Biochemist: A cysteine on a loop, just ahead of a helix, marks the site on our target, a copper-binding protein from Weissella. The binder is a nanobody, and both chains are numbered sequentially, with no antibody scheme.

Target: MANFKVTMQLDDLSCPSCMIKIQKALTGQPGLSKLNVLFNASKIKLVLDDTANNIENIQNILNHLGYPVQKVTVKE

Starting nanobody: QVQLQESGGGLVQAGGSLRLSCVASGRSVSNDMMVWFRQAPGKERKFVAAIHEDVTVYAESVKGRFTISRDNAKNTVHLQMNSLKPEDTAVYYCHSENLRTGVSYWGKGTQVTVSS

Predicted complex (target, then binder):
């Protein structure tokens, strides 16, 4: 079972450009699919292939962009 | 200076479709982030969809039903709205933002009314 449904809660997103930056950064990553950046809820939803990527890497990318992750929920 | 003019709004039955257009003048907006917002009576203006280059993002309430696109040759951005619901009733505003400078512009809005 290699695909996990991941929800990441961010701090409040304040602008559409933030969504564009996040979308661009994560679209380039292996093992991520069904990426959905939710502006009004300040959440990111995606499906993770844990053989190709991991939660820590995704969090590091978001932290370096200035969008620290507050909470992560993982479901199979 | 950029001027944005929306068109394509109107009255439509639930389940129907509309295509909004936003034509920019004054300069090319091909490098701007183009955004659609909407505002229902008595409510705050809410994000609907955005496009920058070929990257698109959507509010969850419209994903799968609405599609944002741009035609740089005509300096125009579109919002294709399918499977419309009464909850989609609002004034829809076109917004442009230059991501390097932060300078932004708003259109005057176009009314979309979805009857049940």
């Amino acid at each position: 079972m290699a695909n996990f449904k991941v929800t990441m809660q961010l701090d409040d997103l304040s602008c559409p450009s933030c969504m564009i930056k996040i979308q661009k950064a994560l679209t380039g990553q292996p093992g991520l699919s069904k990426l959905n950046v939710l502006f009004n809820a300040s959440k990111i939803k995606l499906v993770l292939d844990d053989t190709a990527n991991n939660i820590e890497n995704i969090q590091n990318i978001l932290n370096h962009l200035g969008y620290p992750v507050q909470k992560v929920t993982v479901k199979e | 200076q950029v001027q944005l003019q929306e068109s394509g709004g109107g009255l439509v039955q639930a389940g129907g479709s509309l295509r909004l257009s936003c034509v920019a003048s004054g300069r090319s907006v091909s490098n701007d982030m183009m955004v659609w917002f909407r505002q229902a009576p008595g409510k705050e203006r809410k994000f609907v969809a955005a496009i920058h280059e070929d990257v698109t993002v959507y509010a969850e309430s419209v994903k799968g039903r609405f599609t944002i696109s741009r035609d740089n040759a005509k300096n125009t951005v579109h919002l294709q709205m399918n499977s419309l619901k009464p909850e989609d009733t609002a004034v829809y505003y076109c917004h442009s933002e230059n991501l390097r400078t932060g300078v932004s512009y708003w259109g005057k809005g176009t009314q979309v009314t979805v009857s049940s």

Structural biologist: Every structure and binding effect here is a computed estimate that only experiment could confirm. The starting nanobody, our initial working design, has no reliable docking position.

Biochemist: The first candidate has Y58R in CDR2 and L99I in CDR3, with no known contacts to lose. How does it fare?

Structural biologist: It is disfavored by the calculation. The nanobody still finds no definite placement, so contacts cannot say why.

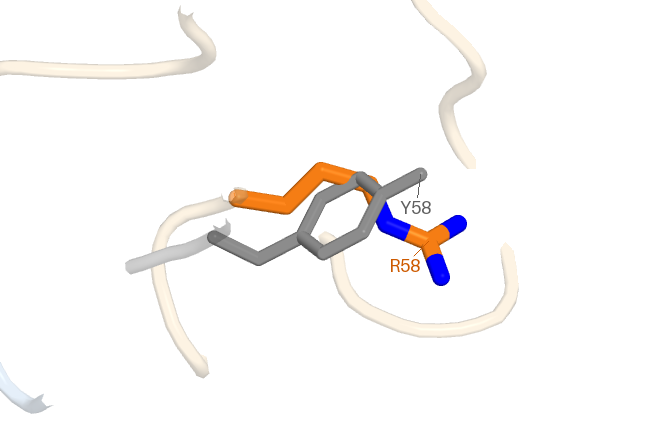
Y58R, with no target residue near enough to draw; close-ups show old side chains in gray, new ones in orange and target residues in blue. The close-ups each come from a single predicted structure, whose polar contacts are dashed; the text follows the consensus of the predictions, so the two can differ.

Biochemist: From the same undocked start, what about V57W in CDR2, with E97D and L99K in CDR3?

Structural biologist: Predicted affinity is higher, and this becomes the working design. A defined complex appears, with Trp57 lying against Met19, Ile20 and Gln23 of the target helix and hydrogen bonding to Gln23. Asp97 grazes target Ser17, and Lys99 grazes Ile20. The broad indole, which can both cover nonpolar surface and donate a hydrogen bond, is the likeliest contributor, though it isn't isolated.

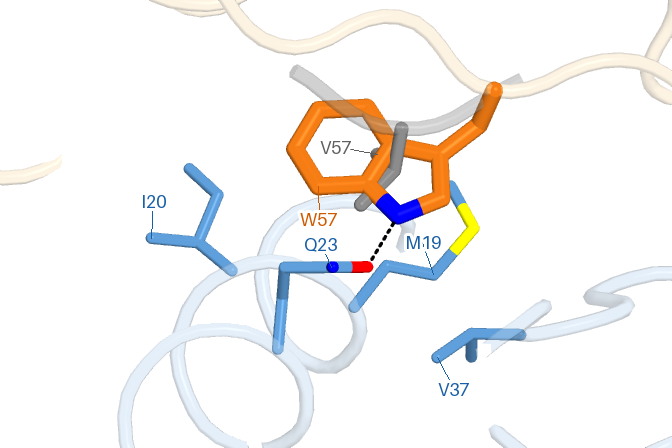
V57W beside target Met19, Ile20, Gln23 and Val37.

Biochemist: Next come E53D in CDR2, W57V and K99L. Glu53 brushes target Lys24, Trp57 covers the helix, and Lys99 skims Ile20.

Structural biologist: That is predicted to be severely damaging. The docking becomes uncertain again, probably because valine cannot span the surface tryptophan covers, although the other substitutions may contribute.

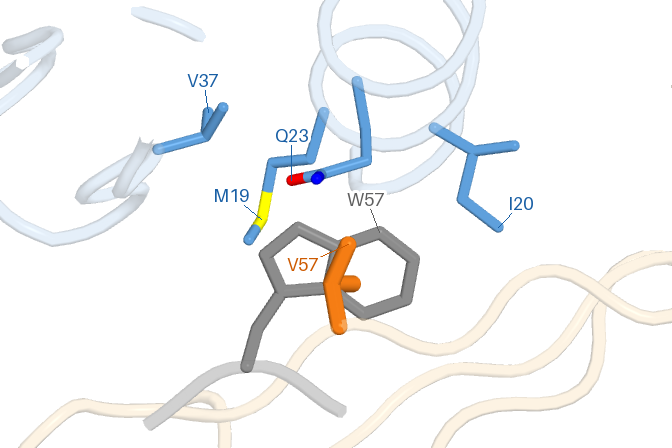
W57V with target Met19, Ile20, Gln23 and Val37.

Biochemist: And M33F, V55F and K99H? Met33 in CDR1 rests on target Pro16, Ser17 and Ile20, Val55 in CDR2 meets Gln23, and Lys99 just reaches Ile20.

Structural biologist: They are predicted to be tolerated, with no real gain, so the working design stands. Phe33 extends to Met19, Phe55 extends to Lys24, and His99 sits more fully on Ile20. There seems to be room for rings, but touching more of the target isn't automatically useful.

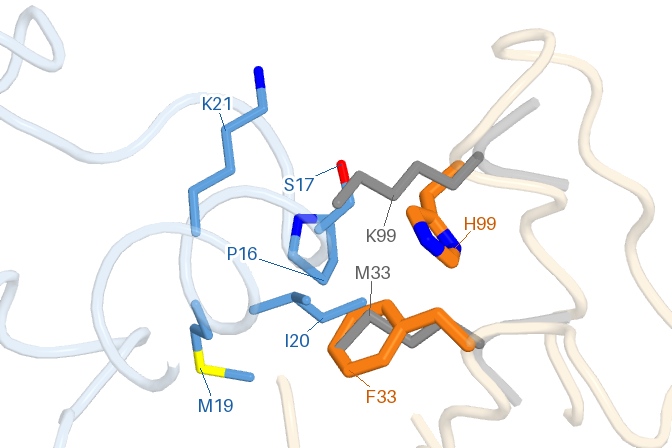
M33F and K99H near target Pro16, Ser17, Met19, Ile20 and Lys21.

Biochemist: Suppose we take V35P, V55N and Y58H. Val35 in CDR1 contacts target Pro16, Val55 contacts Gln23, and Tyr58 lightly touches Leu38.

Structural biologist: The candidate is inferior by the score and has no dependable binding mode. Proline removes a backbone hydrogen-bond donor and asparagine makes a nonpolar contact polar; either could unsettle the interface.

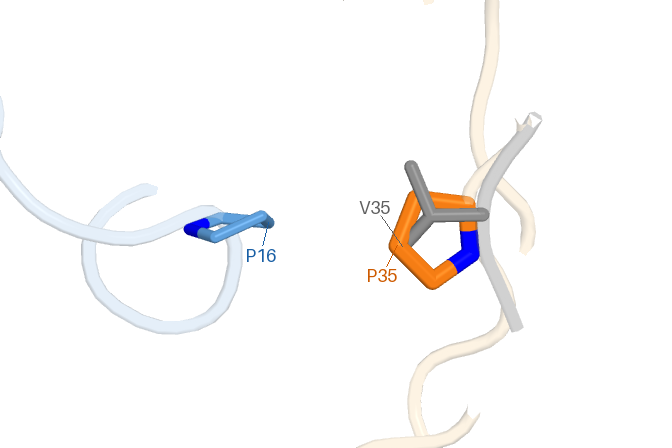
V35P next to target Pro16.

Biochemist: What of V29T in CDR1 and H95G in CDR3? Neither old residue keeps contact with the target.

Structural biologist: The calculation favors the pair, and both are carried forward. The new residues also stay off the target, but Asp97 now hydrogen bonds to target Ser17, and the binder's Arg100 settles against that serine. The effect looks indirect, perhaps through repositioning CDR3.

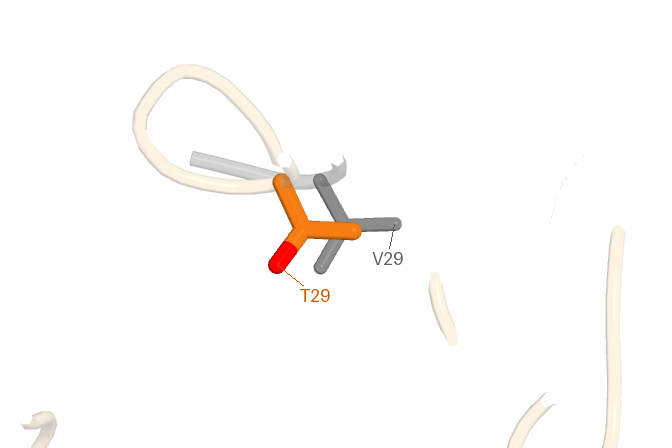
V29T, with no target residue close enough to show.

Biochemist: Now D97G, R100Y and T101N, all in CDR3. Asp97 bonds to target Ser17 and Thr101 grazes it. Arg100 leans on it with a backbone hydrogen bond, while lying near the likewise positive Lys24.

Structural biologist: Predicted affinity is lower. Gly97 leaves the target, Tyr100 only brushes Lys21, and Asn101 skims Cys15 and Ser17. The binder's Val35 loses Pro16, while Lys99 moves onto Ile20, close to the charge of Lys24. Losing the hydrogen bonds to Ser17 is a plausible cause.

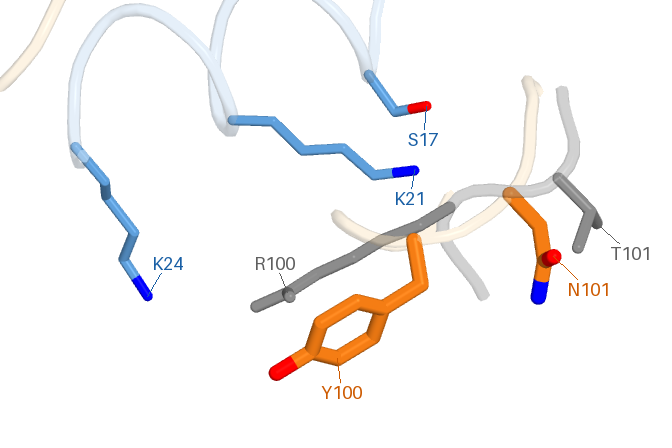
R100Y and T101N with target Ser17, Lys21 and Lys24.

Biochemist: What does V55L do alone, where valine sits against target Gln23?

Structural biologist: It is predicted to be advantageous and joins the working design. Leu55 keeps the Gln23 contact, and nearby Glu53 gains a salt bridge to target Lys24. Leucine's extra reach may seat CDR2 so that those charges can pair.

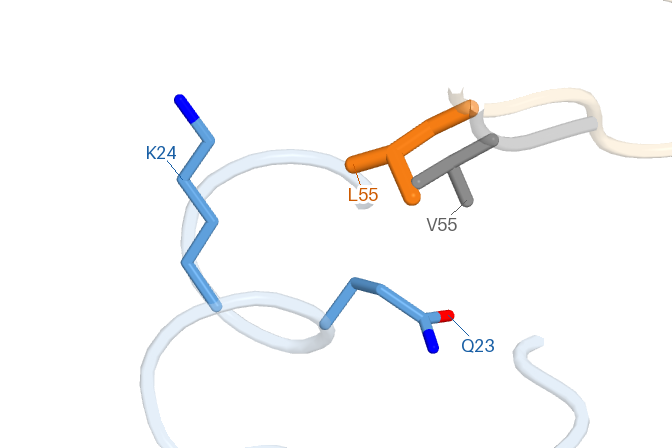
V55L beside target Gln23 and Lys24.

Biochemist: Consider E53T, R100P and V103S. Glu53 makes that salt bridge, Arg100 holds target Ser17, and Val103 in CDR3 lies against Pro16.

Structural biologist: The calculation strongly disfavors them. None of the new residues stays in contact, and Leu55 comes off Gln23. Threonine lacks the charge, proline restricts the backbone, and serine offers little nonpolar surface, so the blame may be shared.

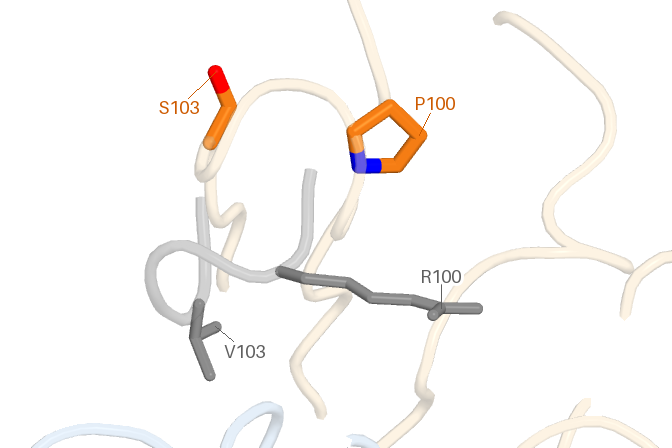
R100P and V103S, with the old binder laid onto the new pose and no target residue in drawing range.

Biochemist: How about H52Q and A59R in CDR2, plus V103A? His52 rests on target Ile20, Ala59 just meets Asn40, and Val103 covers Pro16.

Structural biologist: This candidate is far inferior by the score, with no trustworthy placement. Giving up a ring against Ile20 and trimming the side chain against Pro16 could both erode nonpolar packing, and arginine's bulk may add trouble.

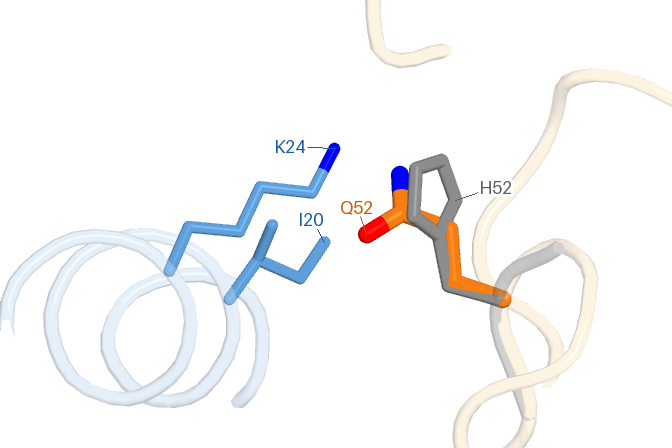
H52Q near target Ile20 and Lys24, with the variant laid onto the earlier design's pose.

Biochemist: Then T29V and W57V, both returning to starting residues. Thr29 is off the target, while Trp57 spans its Met19, Ile20 and Gln23.

Structural biologist: Predicted affinity is much lower, and the defined complex disappears. An earlier design docks with Val29, whereas every candidate with Val57 lacks a clear placement, which points to the tryptophan as an anchor.

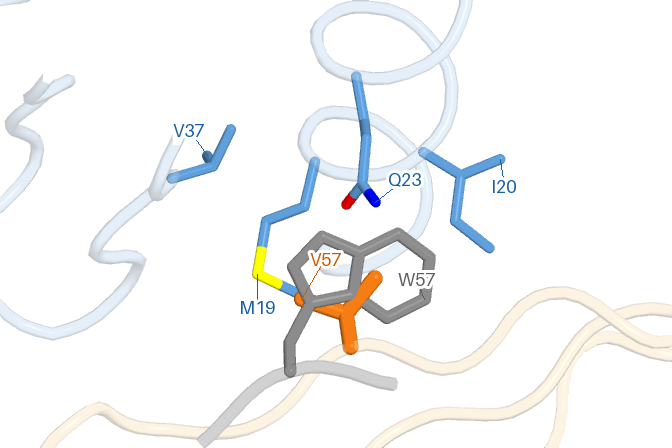
W57V against target Met19, Ile20, Gln23 and Val37.

Biochemist: What follows from V35T, H52R and Y58S? The old residues touch target Pro16, Ile20 and, faintly, Leu38, respectively.

Structural biologist: The set is predicted to be very damaging, leaving the docking unresolved. Threonine brings a hydroxyl to a nonpolar contact, and arginine could put positive charge near target Lys24, but their effects can't be separated from the loss of Tyr58.

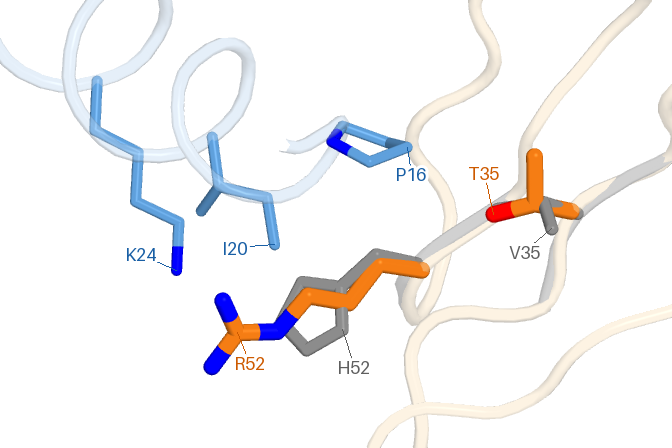
V35T and H52R with target Pro16, Ile20 and Lys24, the variant laid onto the earlier design's pose.

Biochemist: And V103R by itself, replacing the valine against target Pro16?

Structural biologist: It is heavily disfavored by the calculation. Arg103 makes no lasting contact, and Arg100 loses its hold on Ser17. Proline's ring apparently wants a compact nonpolar partner, which would also fit the results for candidates carrying serine or alanine here.

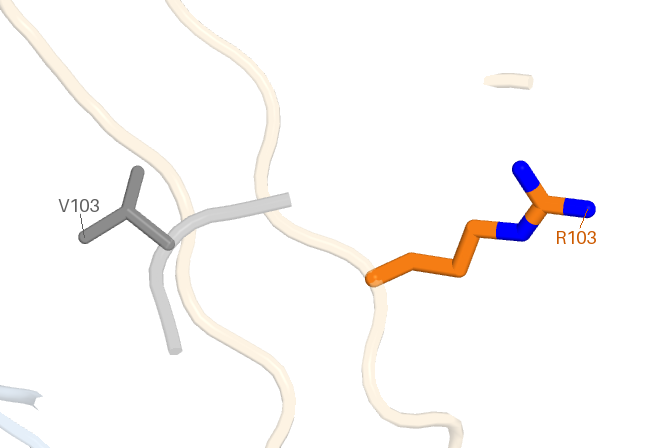
V103R, with the old binder laid onto the new pose and no target residue near enough to draw.

Biochemist: Next door is S104D, at a CDR3 serine with no stable target contact.

Structural biologist: Predicted affinity is essentially unchanged, and the working design keeps serine. Asp104 stays clear of the target too, so its charge presumably has little to act on.

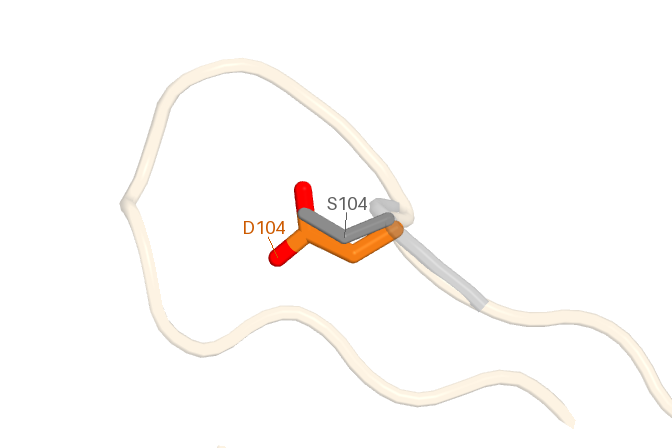
S104D, with no target residue within drawing distance.

Biochemist: What about E53L, A59I and R100L? Glu53 pairs with target Lys24, Ala59 grazes Asn40, and Arg100 engages Ser17.

Structural biologist: By the score, that is greatly inferior. Leu100 preserves both the packing and the backbone bond at Ser17, Ile59 still grazes Asn40, and framework Lys46 gains contact there. But Leu53 leaves the target and Leu55 slips off Gln23, as in the Thr53 candidate. That makes the missing salt bridge the main suspect.

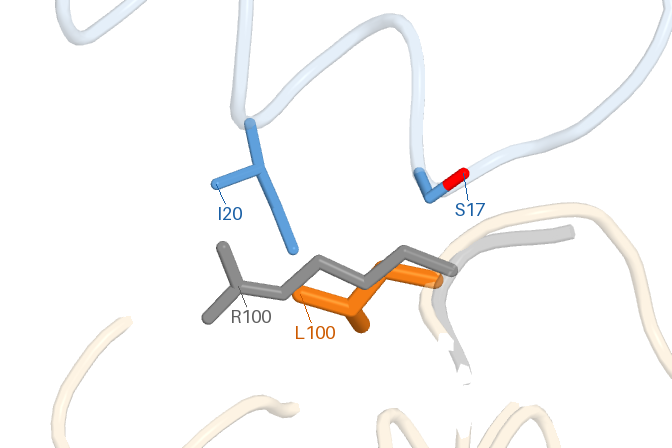
R100L near target Ser17 and Ile20.

Biochemist: Take N98D, at a CDR3 asparagine that has no persistent contact with the target.

Structural biologist: The substitution is predicted to be damaging. Asp98 doesn't engage the target either, yet Arg100 parts from Ser17. A new negative charge beside Asp97 may reshape the loop, so even a residue outside the interface can matter.

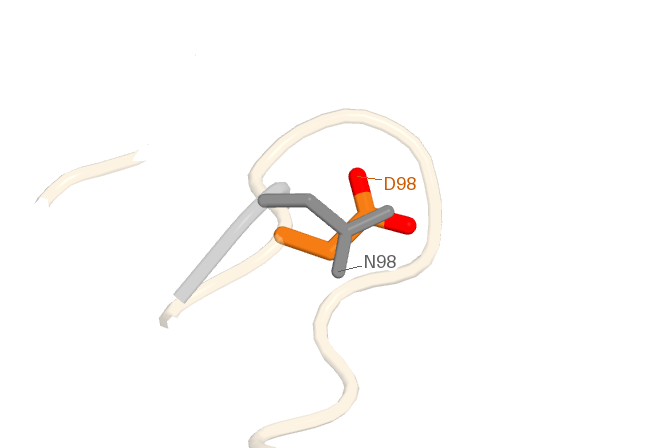
N98D, with no target residue close enough to appear.

Biochemist: And R100Y with G102E? Arg100 is bonded to target Ser17, and Gly102 in CDR3 skims Cys15 and Ser17.

Structural biologist: The score finds them about equal to the working design, which stays. Tyr100 retains the backbone hydrogen bond, which needs no particular side chain, and Glu102 just touches Cys15. This suggests that the earlier Tyr100 candidate suffers more from D97G or T101N.

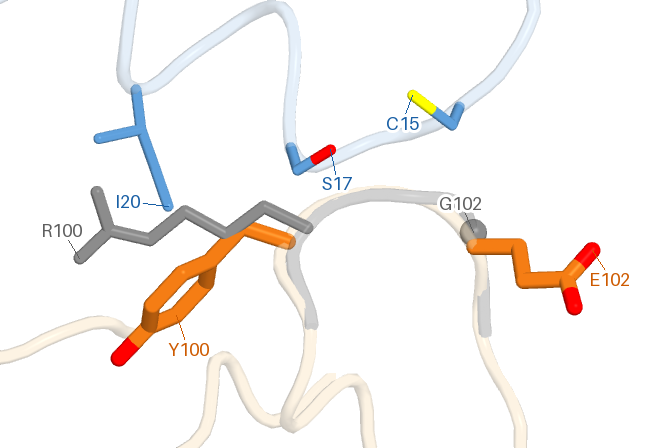
R100Y and G102E with target Cys15, Ser17 and Ile20.

Biochemist: What if that glycine, with its light touch on target Cys15 and Ser17, changes alone through G102S?

Structural biologist: It is predicted to be tolerated, without benefit, and isn't kept. Ser102 brushes Cys15, while Arg100 stops packing against Ser17. Neither that packing nor the glycine seems essential.

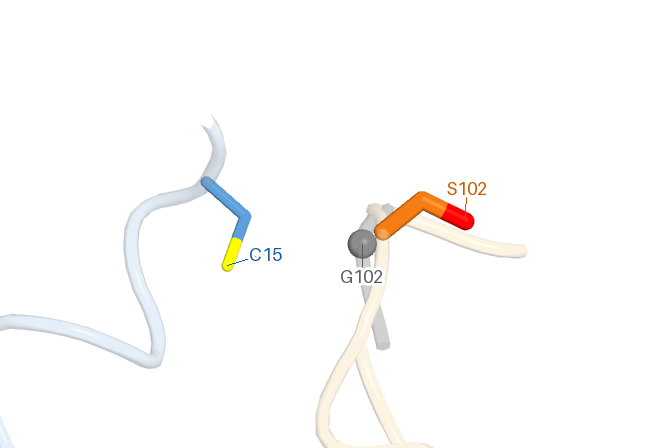
G102S beside target Cys15.

Biochemist: How do D32Y in CDR1, A59Q and S104D fare? Asp32 and Ser104 are off the target, and Ala59 only grazes its Asn40.

Structural biologist: They are superior by the score, and all enter the working design. Tyr32 and Asp104 make no regular contact, and Gln59 still only grazes Asn40. Elsewhere, Lys46 settles against Asn40, and Asp97 presses onto Ser17, adding a hydrogen bond to its backbone, as Arg100 lets go and leaves the vicinity of Lys24. That rearrangement may explain the gain. S104D is neutral alone, hinting at the other substitutions without singling one out.

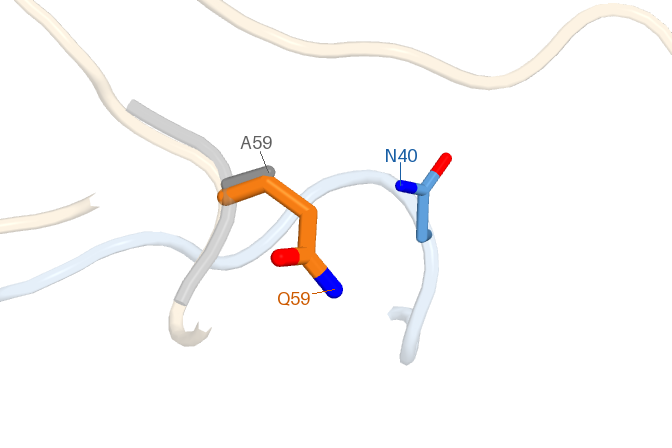
A59Q next to target Asn40.

Biochemist: So which design is best overall?

Structural biologist: That last one, with a confidently modelled interface and predicted affinity far higher than the start's. It carries V29T, D32Y, V55L, V57W, A59Q, H95G, E97D, L99K and S104D.

Final nanobody: QVQLQESGGGLVQAGGSLRLSCVASGRSTSNYMMVWFRQAPGKERKFVAAIHEDLTWYQESVKGRFTISRDNAKNTVHLQMNSLKPEDTAVYYCGSDNKRTGVDYWGKGTQVTVSS

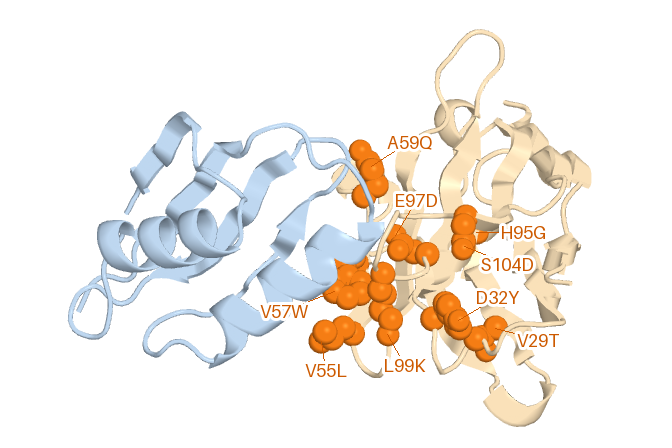
The whole final complex, with the target pale blue, the binder pale orange and side chains that differ from the start as orange spheres.

Biochemist: What does this target want from a binder?

Structural biologist: The predictions favor nonpolar cover for its helix, with polar partners at either end. On the binder, that means a large aromatic, Trp57, across target Met19, Ile20 and Gln23, with His52 on Ile20 and Leu55 on Gln23. Compact Val35 and Val103 surround target Pro16, helped by Met33. Acidic side chains supply the polar contacts: Glu53 pairs with target Lys24, and Asp97 hydrogen bonds to Ser17, with Lys99 alongside. The framework completes the interface, placing Phe37 on target Pro16 and Phe39, Phe47 on Met19 and Phe39 with a backbone bond to Asn40, Lys46 on Asn40, and Glu60 on Leu38.

Binder positions 100, 102 and 104 allow some variety. The predictions argue against arginine at 103 and aspartate at 98, each tested alone. On evidence from combined substitutions, they also discourage shrinking Trp57, removing the charge of Glu53, replacing His52, or putting polar side chains against target Pro16.